User: How can a nanobody hold a surface where acidic side chains lie among exposed hydrophobic ones? The target is a surface-adhesin E family protein from Acinetobacter.

Target: MKAFILTIGFITSNLCYAADWKLVAESTDDVRTYLDIETLNYHSNDNSVSVWSKVNNIKEQLDSGVVTEYKTLDYYFCSSRTSTTVKGIAYDKQGNILETSDSTIGPSNIVPGSVEDTVFNYVCKNPKFGINTQMLKDDLIEES

Starting binder: EVQLVESGGGLVQAGGSLRLSCVASGIIVKYYKMAWYRQPPGNERDWVATIEGDDTDYADSVKGRFTVSRDNAKNTLYLQMNSLEPEDTATYYCWDKYFVIWGQGTLVTVSS

This is the structural model for those sequences.
């Protein structure tokens, strides 16, 4: 009864992934920053959270075309309050990839009051992902 | 093509000042996270300062002495370095988050 349902359902449930882009910041020039919350991944070995983010509503001319959207794979180090970016992808209006980059860069402090600070407070202080839940509970009371 | 070009390095006496420039092409510096890093001779590259929008932060070793800023009309990032110490001797690099790229660097030498 449960055993045959779990076998079939488990196989089918692993067939696809769907992004869930949540708006986390918007500039006065309508540049918008989103997180793909379906890509939030906690790394217990260094107390970090990785997540794909995107910035859109931009228009930047490259030799390869006009960029309207960037995506970055970011790591947020919850103990040290630092971050790093390990991948970047530039897209045109049609969703074609114009440029990609990979690099290892040393972490830097998260600037207080910045877009990254908003993201840090979400990903490192969200109890849903089991990341430092006691500190997150205290900070959630202060979010408003 | 996205490029970052640093300039303004040179030889300076301890206690002196320098202003570094990073001219960006192919990106708009106004809204993006950019940073300065430095690599002392024979050492790893260290974070110095970050700007994101109008917000800034600094490594403890440079707070109160260095100021990062940008000029959006010139698409240029600056690092004002005051009260320079011999320990500030390094090649200074400009960095951009979205392309994950570095400039070629500019050498700063602070003598005794």
């Amino acid at each position: 009864m449960k055993a045959f349902i779990l076998t079939i359902g488990f196989i089918t449930s692993n067939l696809c992934y769907a992004a869930d882009w949540k708006l986390v910041a918007e500039s006065t020039d309508d540049v918008r920053t989103y997180l793909d919350i379906e890509t939030l991944n906690y790394h217990s070995n260094d107390n970090s959270v990785s997540v794909w983010s995107k910035v859109n509503n931009i228009k930047e001319q490259l030799d390869s075309g006009v960029v309207t959207e960037y995506k970055t794979l970011d790591y947020y180090f919850c103990s040290s309050r630092t971050s790093t970016t390990v991948k970047g992808i530039a897209y045109d209006k049609q969703g074609n990839i114009l440029e990609t980059s990979d690099s290892t860069i040393g972490p830097s402090n998260i600037v207080p009051g910045s877009v990254e600070d908003t993201v840090f407070n979400y990903v490192c202080k969200n109890p849903k992902f089991g990341i430092n839940t006691q500190m997150l509970k205290d900070d959630l009371i202060e979010e408003s | 093509e996205v490029q970052l070009v640093e300039s303004g390095g040179g030889l300076v006496q301890a206690g002196g000042s320098l202003r570094l420039s990073c001219v960006a092409s192919g990106i708009i510096v106004k809204y993006y996270k950019m940073a300065w890093y430095r690599q002392p001779p024979g050492n790893e590259r260290d974070w110095v300062a970050t700007i994101e929008g109008d917000d800034t932060d600094y490594a403890d070793s440079v707070k109160g002495r260095f100021t990062v800023s940008r000029d959006n009309a010139k698409n240029t990032l600056y690092l004002q370095m005051n009260s320079l110490e011999p320990e500030d001797t390094a090649t200074y690099y400009c960095w951009d988050k979205y392309f994950v790229i570095w400039g070629q660097g500019t050498l700063v030498t602070v003598s005794s």

Advisor: It has to balance the benefit of covering oily patches against the cost of shielding charges from water. The structures here are computational predictions, and every outcome is calculated from their interfaces rather than measured. Numbering runs sequentially along each chain, not by an antibody scheme, and each step edits the current lead, the best design so far.

User: Binder D57 hydrogen-bonds to target N109 and touches V111 and P112. Binder F99 rests against target L62, Y70 and E99, with a backbone hydrogen bond to S101. Is D57F+F99N likely to make the binder stickier?

Advisor: No, likely far less sticky, and no reliable pose emerges. Losing a hydrogen bond in CDR2 and hydrophobic contact in CDR3 together may be the cause. The starting design remains the current lead.

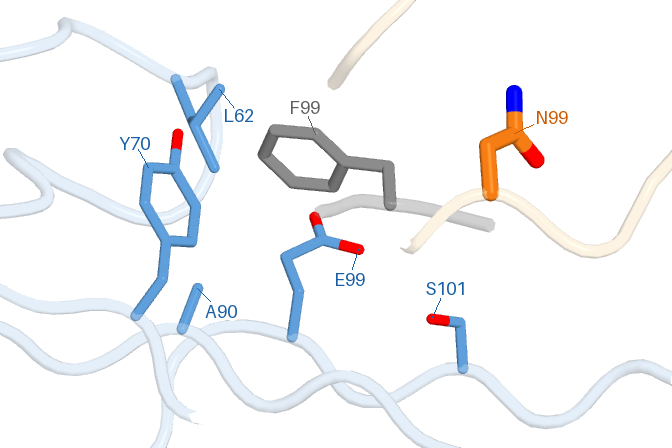
F99N, overlaid on the earlier pose near target L62, Y70 and E99, with the old side chain gray, the new orange and target residues blue. Only one of the repeated predictions is pictured each time, with dashes for its possible hydrogen bonds; the text counts only contacts that most of the models share.

User: In CDR1, binder I28 touches target E60, while binder Y32 hydrogen-bonds to target E60 and leans on Y70. Is binding gained or reduced with I28K+Y32M?

Advisor: Reduced, by prediction. K28 still touches target E60 and adds a backbone hydrogen bond, but M32 finds no lasting partner. Losing tyrosine's hydrogen-bond donor plausibly contributes.

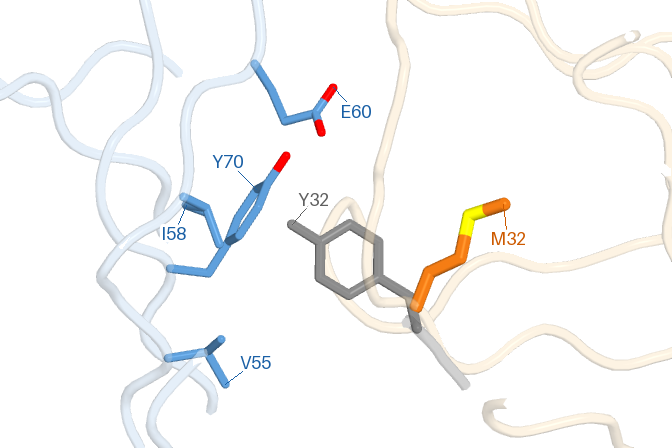
Y32M beside target E60 and Y70.

User: Binder K97, in CDR3, forms salt bridges with target D74 and E116 and touches T72 and T85. Suppose K97R+F99V were introduced, also replacing the ring against target L62 and Y70. What would happen to binding?

Advisor: It would probably weaken greatly, and the prediction cannot place the binder with confidence. Arginine keeps the charge, so its bulkier tip, valine's shorter reach, or both may be responsible.

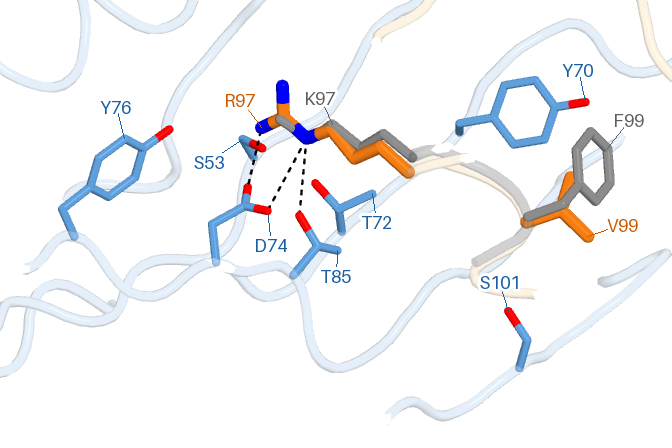
K97R+F99V near target Y70, T72, D74 and T85.

User: Binder Y31 hydrogen-bonds to target D29 and touches V31; binder D55 touches target V111. What is your verdict on Y31H+D55F: help, hindrance or neither?

Advisor: A predicted help, and both edits enter the current lead. H31 keeps only its packing against target D29, while F55 covers target V111 and G113. Broader coverage of that loop may pay, though neither edit is isolated.

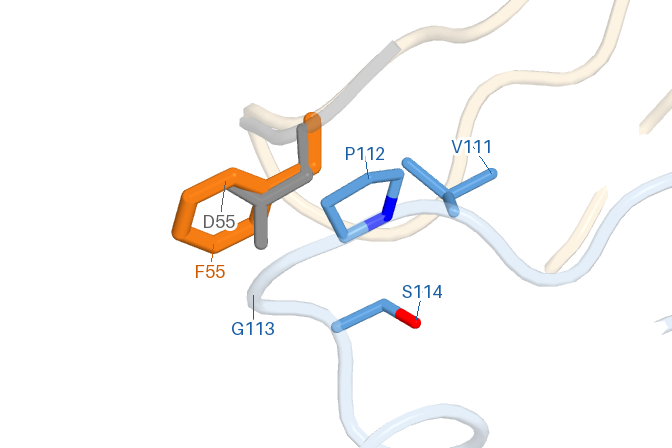
D55F beside target V111, P112 and G113.

User: Binder F99 now touches target L62, Y70, A90 and E99. Is F99L likely to make the binder stickier?

Advisor: Yes, it is predicted to be stickier, so the edit joins the current lead. L99 keeps target L62, Y70 and the backbone bond to S101, and binder V2 regains contact with target L62. Leucine may fit this hydrophobic patch more comfortably than a rigid ring, despite touching less of it.

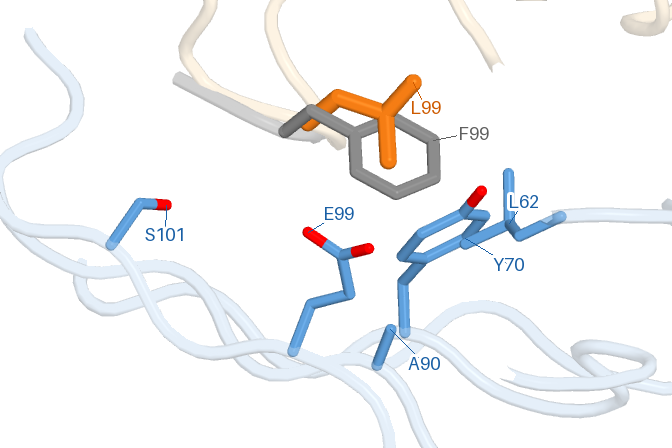
F99L among target L62, Y70, A90 and S101.

User: Binder F55 covers target V111 and G113, and binder D57 hydrogen-bonds to target N109. Is binding gained or reduced with F55Y+D57Q?

Advisor: Sharply reduced in the model. Y55 keeps the same contacts, while Q57 touches target N109 and V111 without the hydrogen bond. Glutamine may be too long to make it, though the new tyrosine hydroxyl could also cost something.

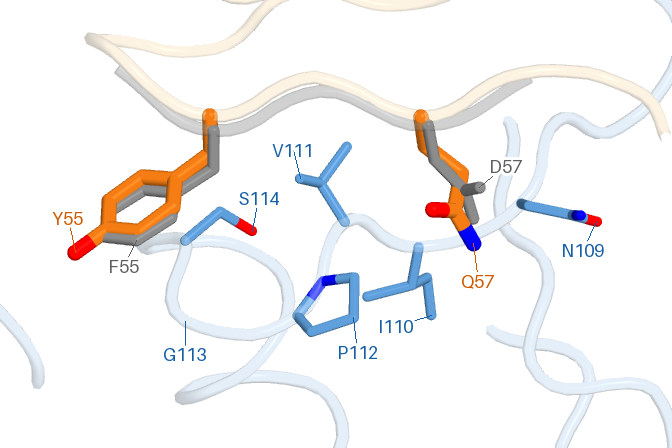
F55Y+D57Q along target N109, V111 and G113.

User: Binder I28 now only grazes target E60, and binder V100 sits against target S101 and S103. Suppose I28N+V100L were introduced. What would happen?

Advisor: Little change in binding is expected. N28 remains peripheral, while L100 extends to target T85, K87 and D102. The wider contact brings no evident benefit, and neither edit is kept.

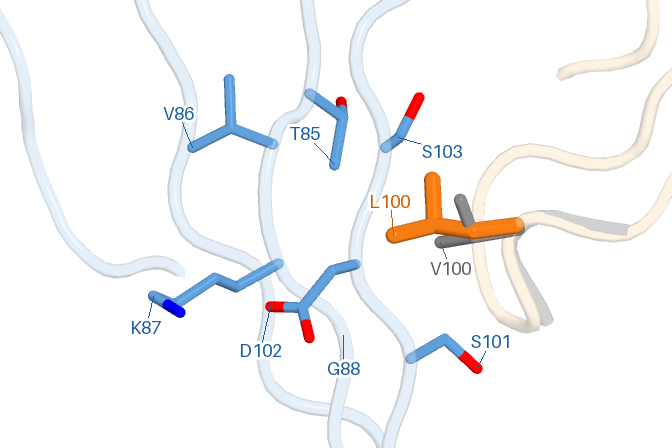
V100L near target T85, K87, D102 and S103.

User: What about V100L alone, replacing that valine against target S101 and S103: help, hindrance or neither?

Advisor: Neither, really, by prediction. L100 keeps both serines and adds target T85 and K87, so extra reach alone seems insufficient. The current lead stands.

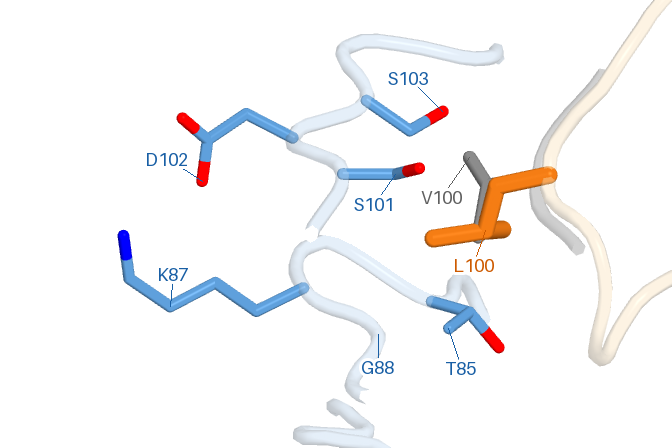
V100L beside target T85, K87, S101 and S103.

User: Binder K33 pairs with target E116 and hydrogen-bonds to S83 and S108. Binder E52 hydrogen-bonds to target S114 and the backbone of V115 and E116. Is K33Y+E52M likely to make the binder stickier?

Advisor: No, it is predicted to be much less sticky, with no dependable pose. The pair removes a salt bridge and a carboxylate suited to accepting backbone hydrogen bonds, probably dismantling the polar network around target E116.

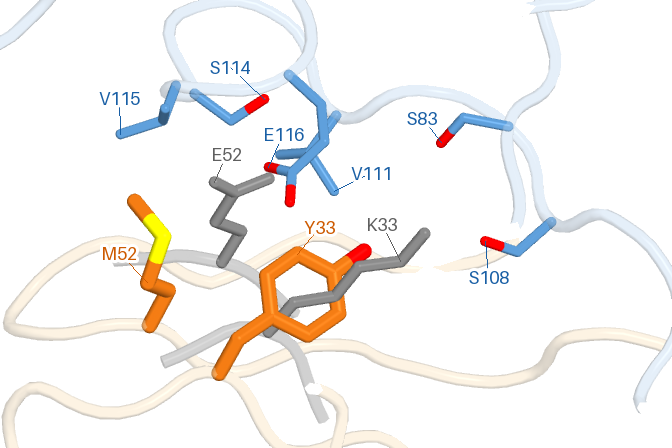
K33Y+E52M near target S83, S108, S114 and E116.

User: Binder E52 holds that stretch of target backbone, and binder K97 bridges target D74 and E116. Is binding gained or reduced with E52G+K97L?

Advisor: Predicted binding is greatly reduced, and the binder's placement is uncertain. Removing E52 should ease repulsion from target E116, but the lost hydrogen bonds and salt bridges presumably outweigh any relief.

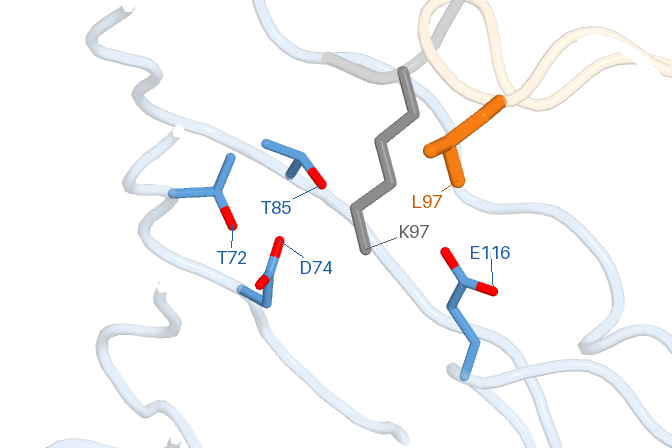
K97L among target T72, D74, T85 and E116.

User: Binder W95 lies against target I105, and binder Y98 against target V55, Y70 and T72. Suppose W95R+Y98K were introduced. What would happen?

Advisor: Binding would probably weaken severely, and no convincing complex is predicted. These rings cover largely nonpolar surface, where burying charges is likely costly.

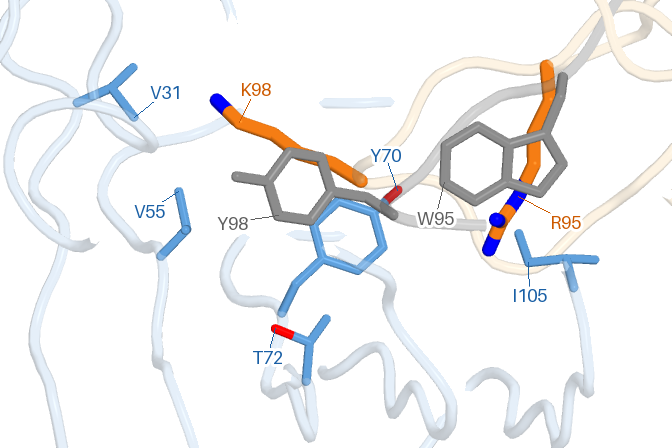
W95R+Y98K near target V55, Y70, T72 and I105.

User: Binder F55 rests on target V111 and G113. Could you give me your verdict on F55E?

Advisor: Neither help nor hindrance is predicted, so F55 stays. E55 touches the same residues, suggesting that this CDR2 position needs no aromatic ring to cover the loop.

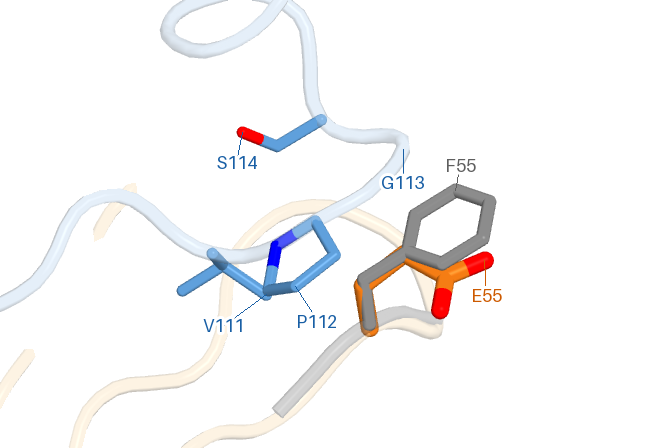
F55E beside target V111 and G113.

User: Binder I28 and T56 only brush target E60 and V111, respectively. Is I28V+T56G likely to make the binder stickier?

Advisor: No, binding is expected to stay about the same, and neither edit is kept. V28 and G56 remain just as marginal, so trimming here probably matters little.

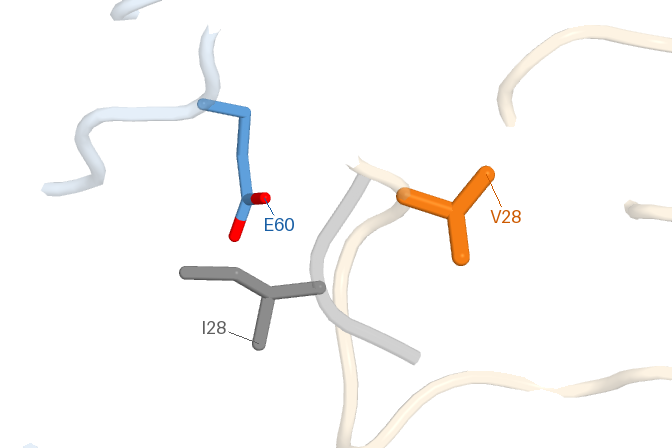
I28V near target E60, with the old binder overlaid on the new pose.

User: Binder Y32 hydrogen-bonds to target E60, and binder L99 nestles against target L62 and Y70. Is binding gained or reduced with Y32E+L99Y?

Advisor: Heavily reduced, by prediction. E32 hydrogen-bonds to target Y70 but sits close to the negative E60. Y99 hydrogen-bonds to target E60 and gives up L62. Repulsion and poorer hydrophobic fit may outweigh the new bonds.

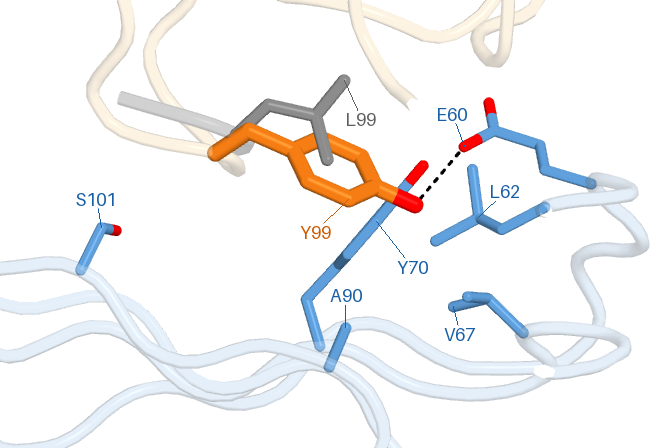
L99Y among target E60, L62 and Y70.

User: Binder Y32 partners target E60, and binder K97 partners target D74 and E116. Suppose Y32R+K97F were introduced. What would happen?

Advisor: Binding would be expected to weaken. R32 forms a salt bridge with target E60 and a hydrogen bond with Y70, but F97 hardly reaches the target, and binder K33 loses contacts too. The new charge pair apparently cannot replace those lost.

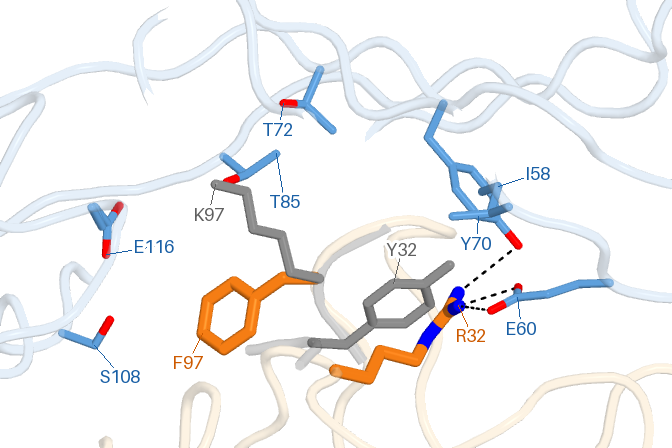
Y32R+K97F near target E60, Y70, T85 and E116.

User: Binder E52 hydrogen-bonds around target S114, and binder K97 pairs with target D74 and E116. Is E52Q+K97S a help, a hindrance or neither?

Advisor: A large predicted hindrance, leaving no trustworthy pose. Both replacements are polar but neutral, suggesting that charge or reach matters at one or both positions.

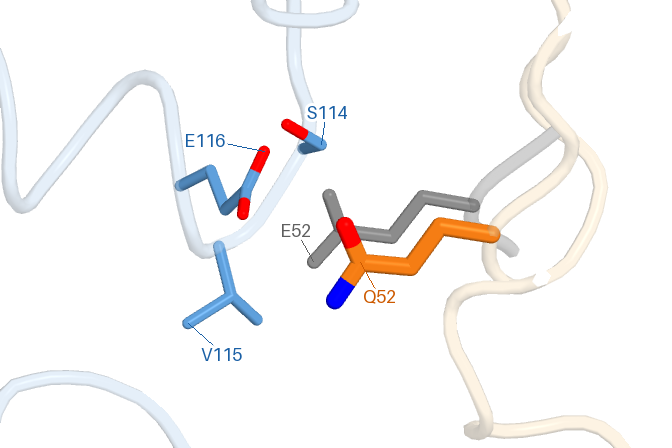
E52Q beside target S114, V115 and E116.

User: With binder Y32 on target E60 and binder K97 on target D74 and E116, is Y32R+K97L likely to make the binder stickier?

Advisor: No, it is far less sticky in the model. R32 again pairs with target E60, while L97 touches only target T85. Depriving the acids of that lysine is a probable cost.

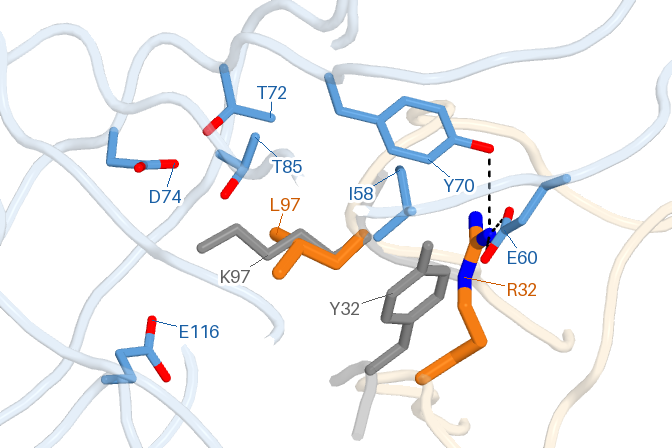
Y32R+K97L near target E60, D74, T85 and E116.

User: Binder Y32 hydrogen-bonds to target E60, and binder V100 touches target S101 and S103. Is binding gained or reduced with Y32H+V100L?

Advisor: Gained, by prediction, and both edits enter the current lead. H32 keeps the hydrogen bond and adds contact with target Y70, while L100 reaches target T85, K87 and D102. Since V100L alone changes little, the compact histidine probably contributes, by itself or together with leucine.

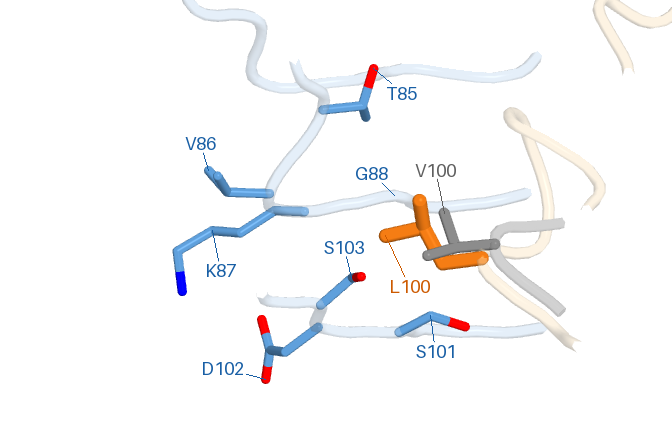
V100L among target T85, K87, S101, D102 and S103.

User: Which design is best overall, and what does this target want?

Advisor: The best carries Y31H+Y32H+D55F+F99L+V100L and is predicted to bind far better than the start, with a confidently modelled interface.

Final binder: EVQLVESGGGLVQAGGSLRLSCVASGIIVKHHKMAWYRQPPGNERDWVATIEGDFTDYADSVKGRFTVSRDNAKNTLYLQMNSLEPEDTATYYCWDKYLLIWGQGTLVTVSS

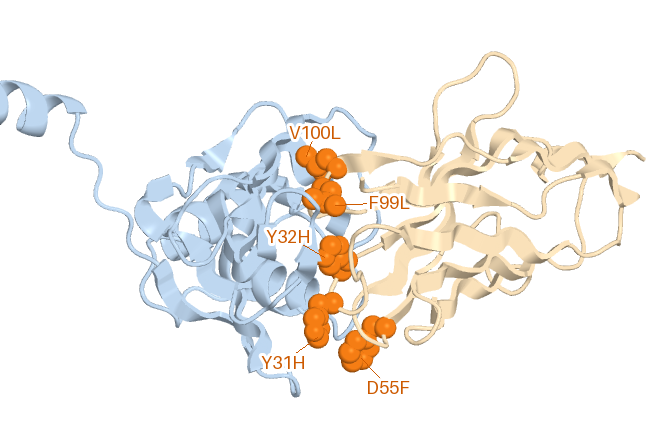
The final complex, target pale blue and binder pale orange, with side chains that differ from the start as orange spheres.

The predictions favor keeping a polar core: binder K97 against target D74 and E116, binder K33 against target E116, and the binder carboxylates E52 and D57 hydrogen-bonding around target S114 and N109. They also favor binder aromatics W95 and Y98 covering target I105, V55 and Y70. These positions change only in paired edits, so their individual importance is inferred.

Around that core, the predictions favor leucine at binder 99 and, in combination, histidines at 31 and 32, leucine at 100, and a side chain at 55 that reaches target G113. Binder 28 and 56 appear tolerant. The predictions disfavor designs that neutralize the two core lysines, put an acid beside target E60, or swap the CDR3 aromatics for positive charges.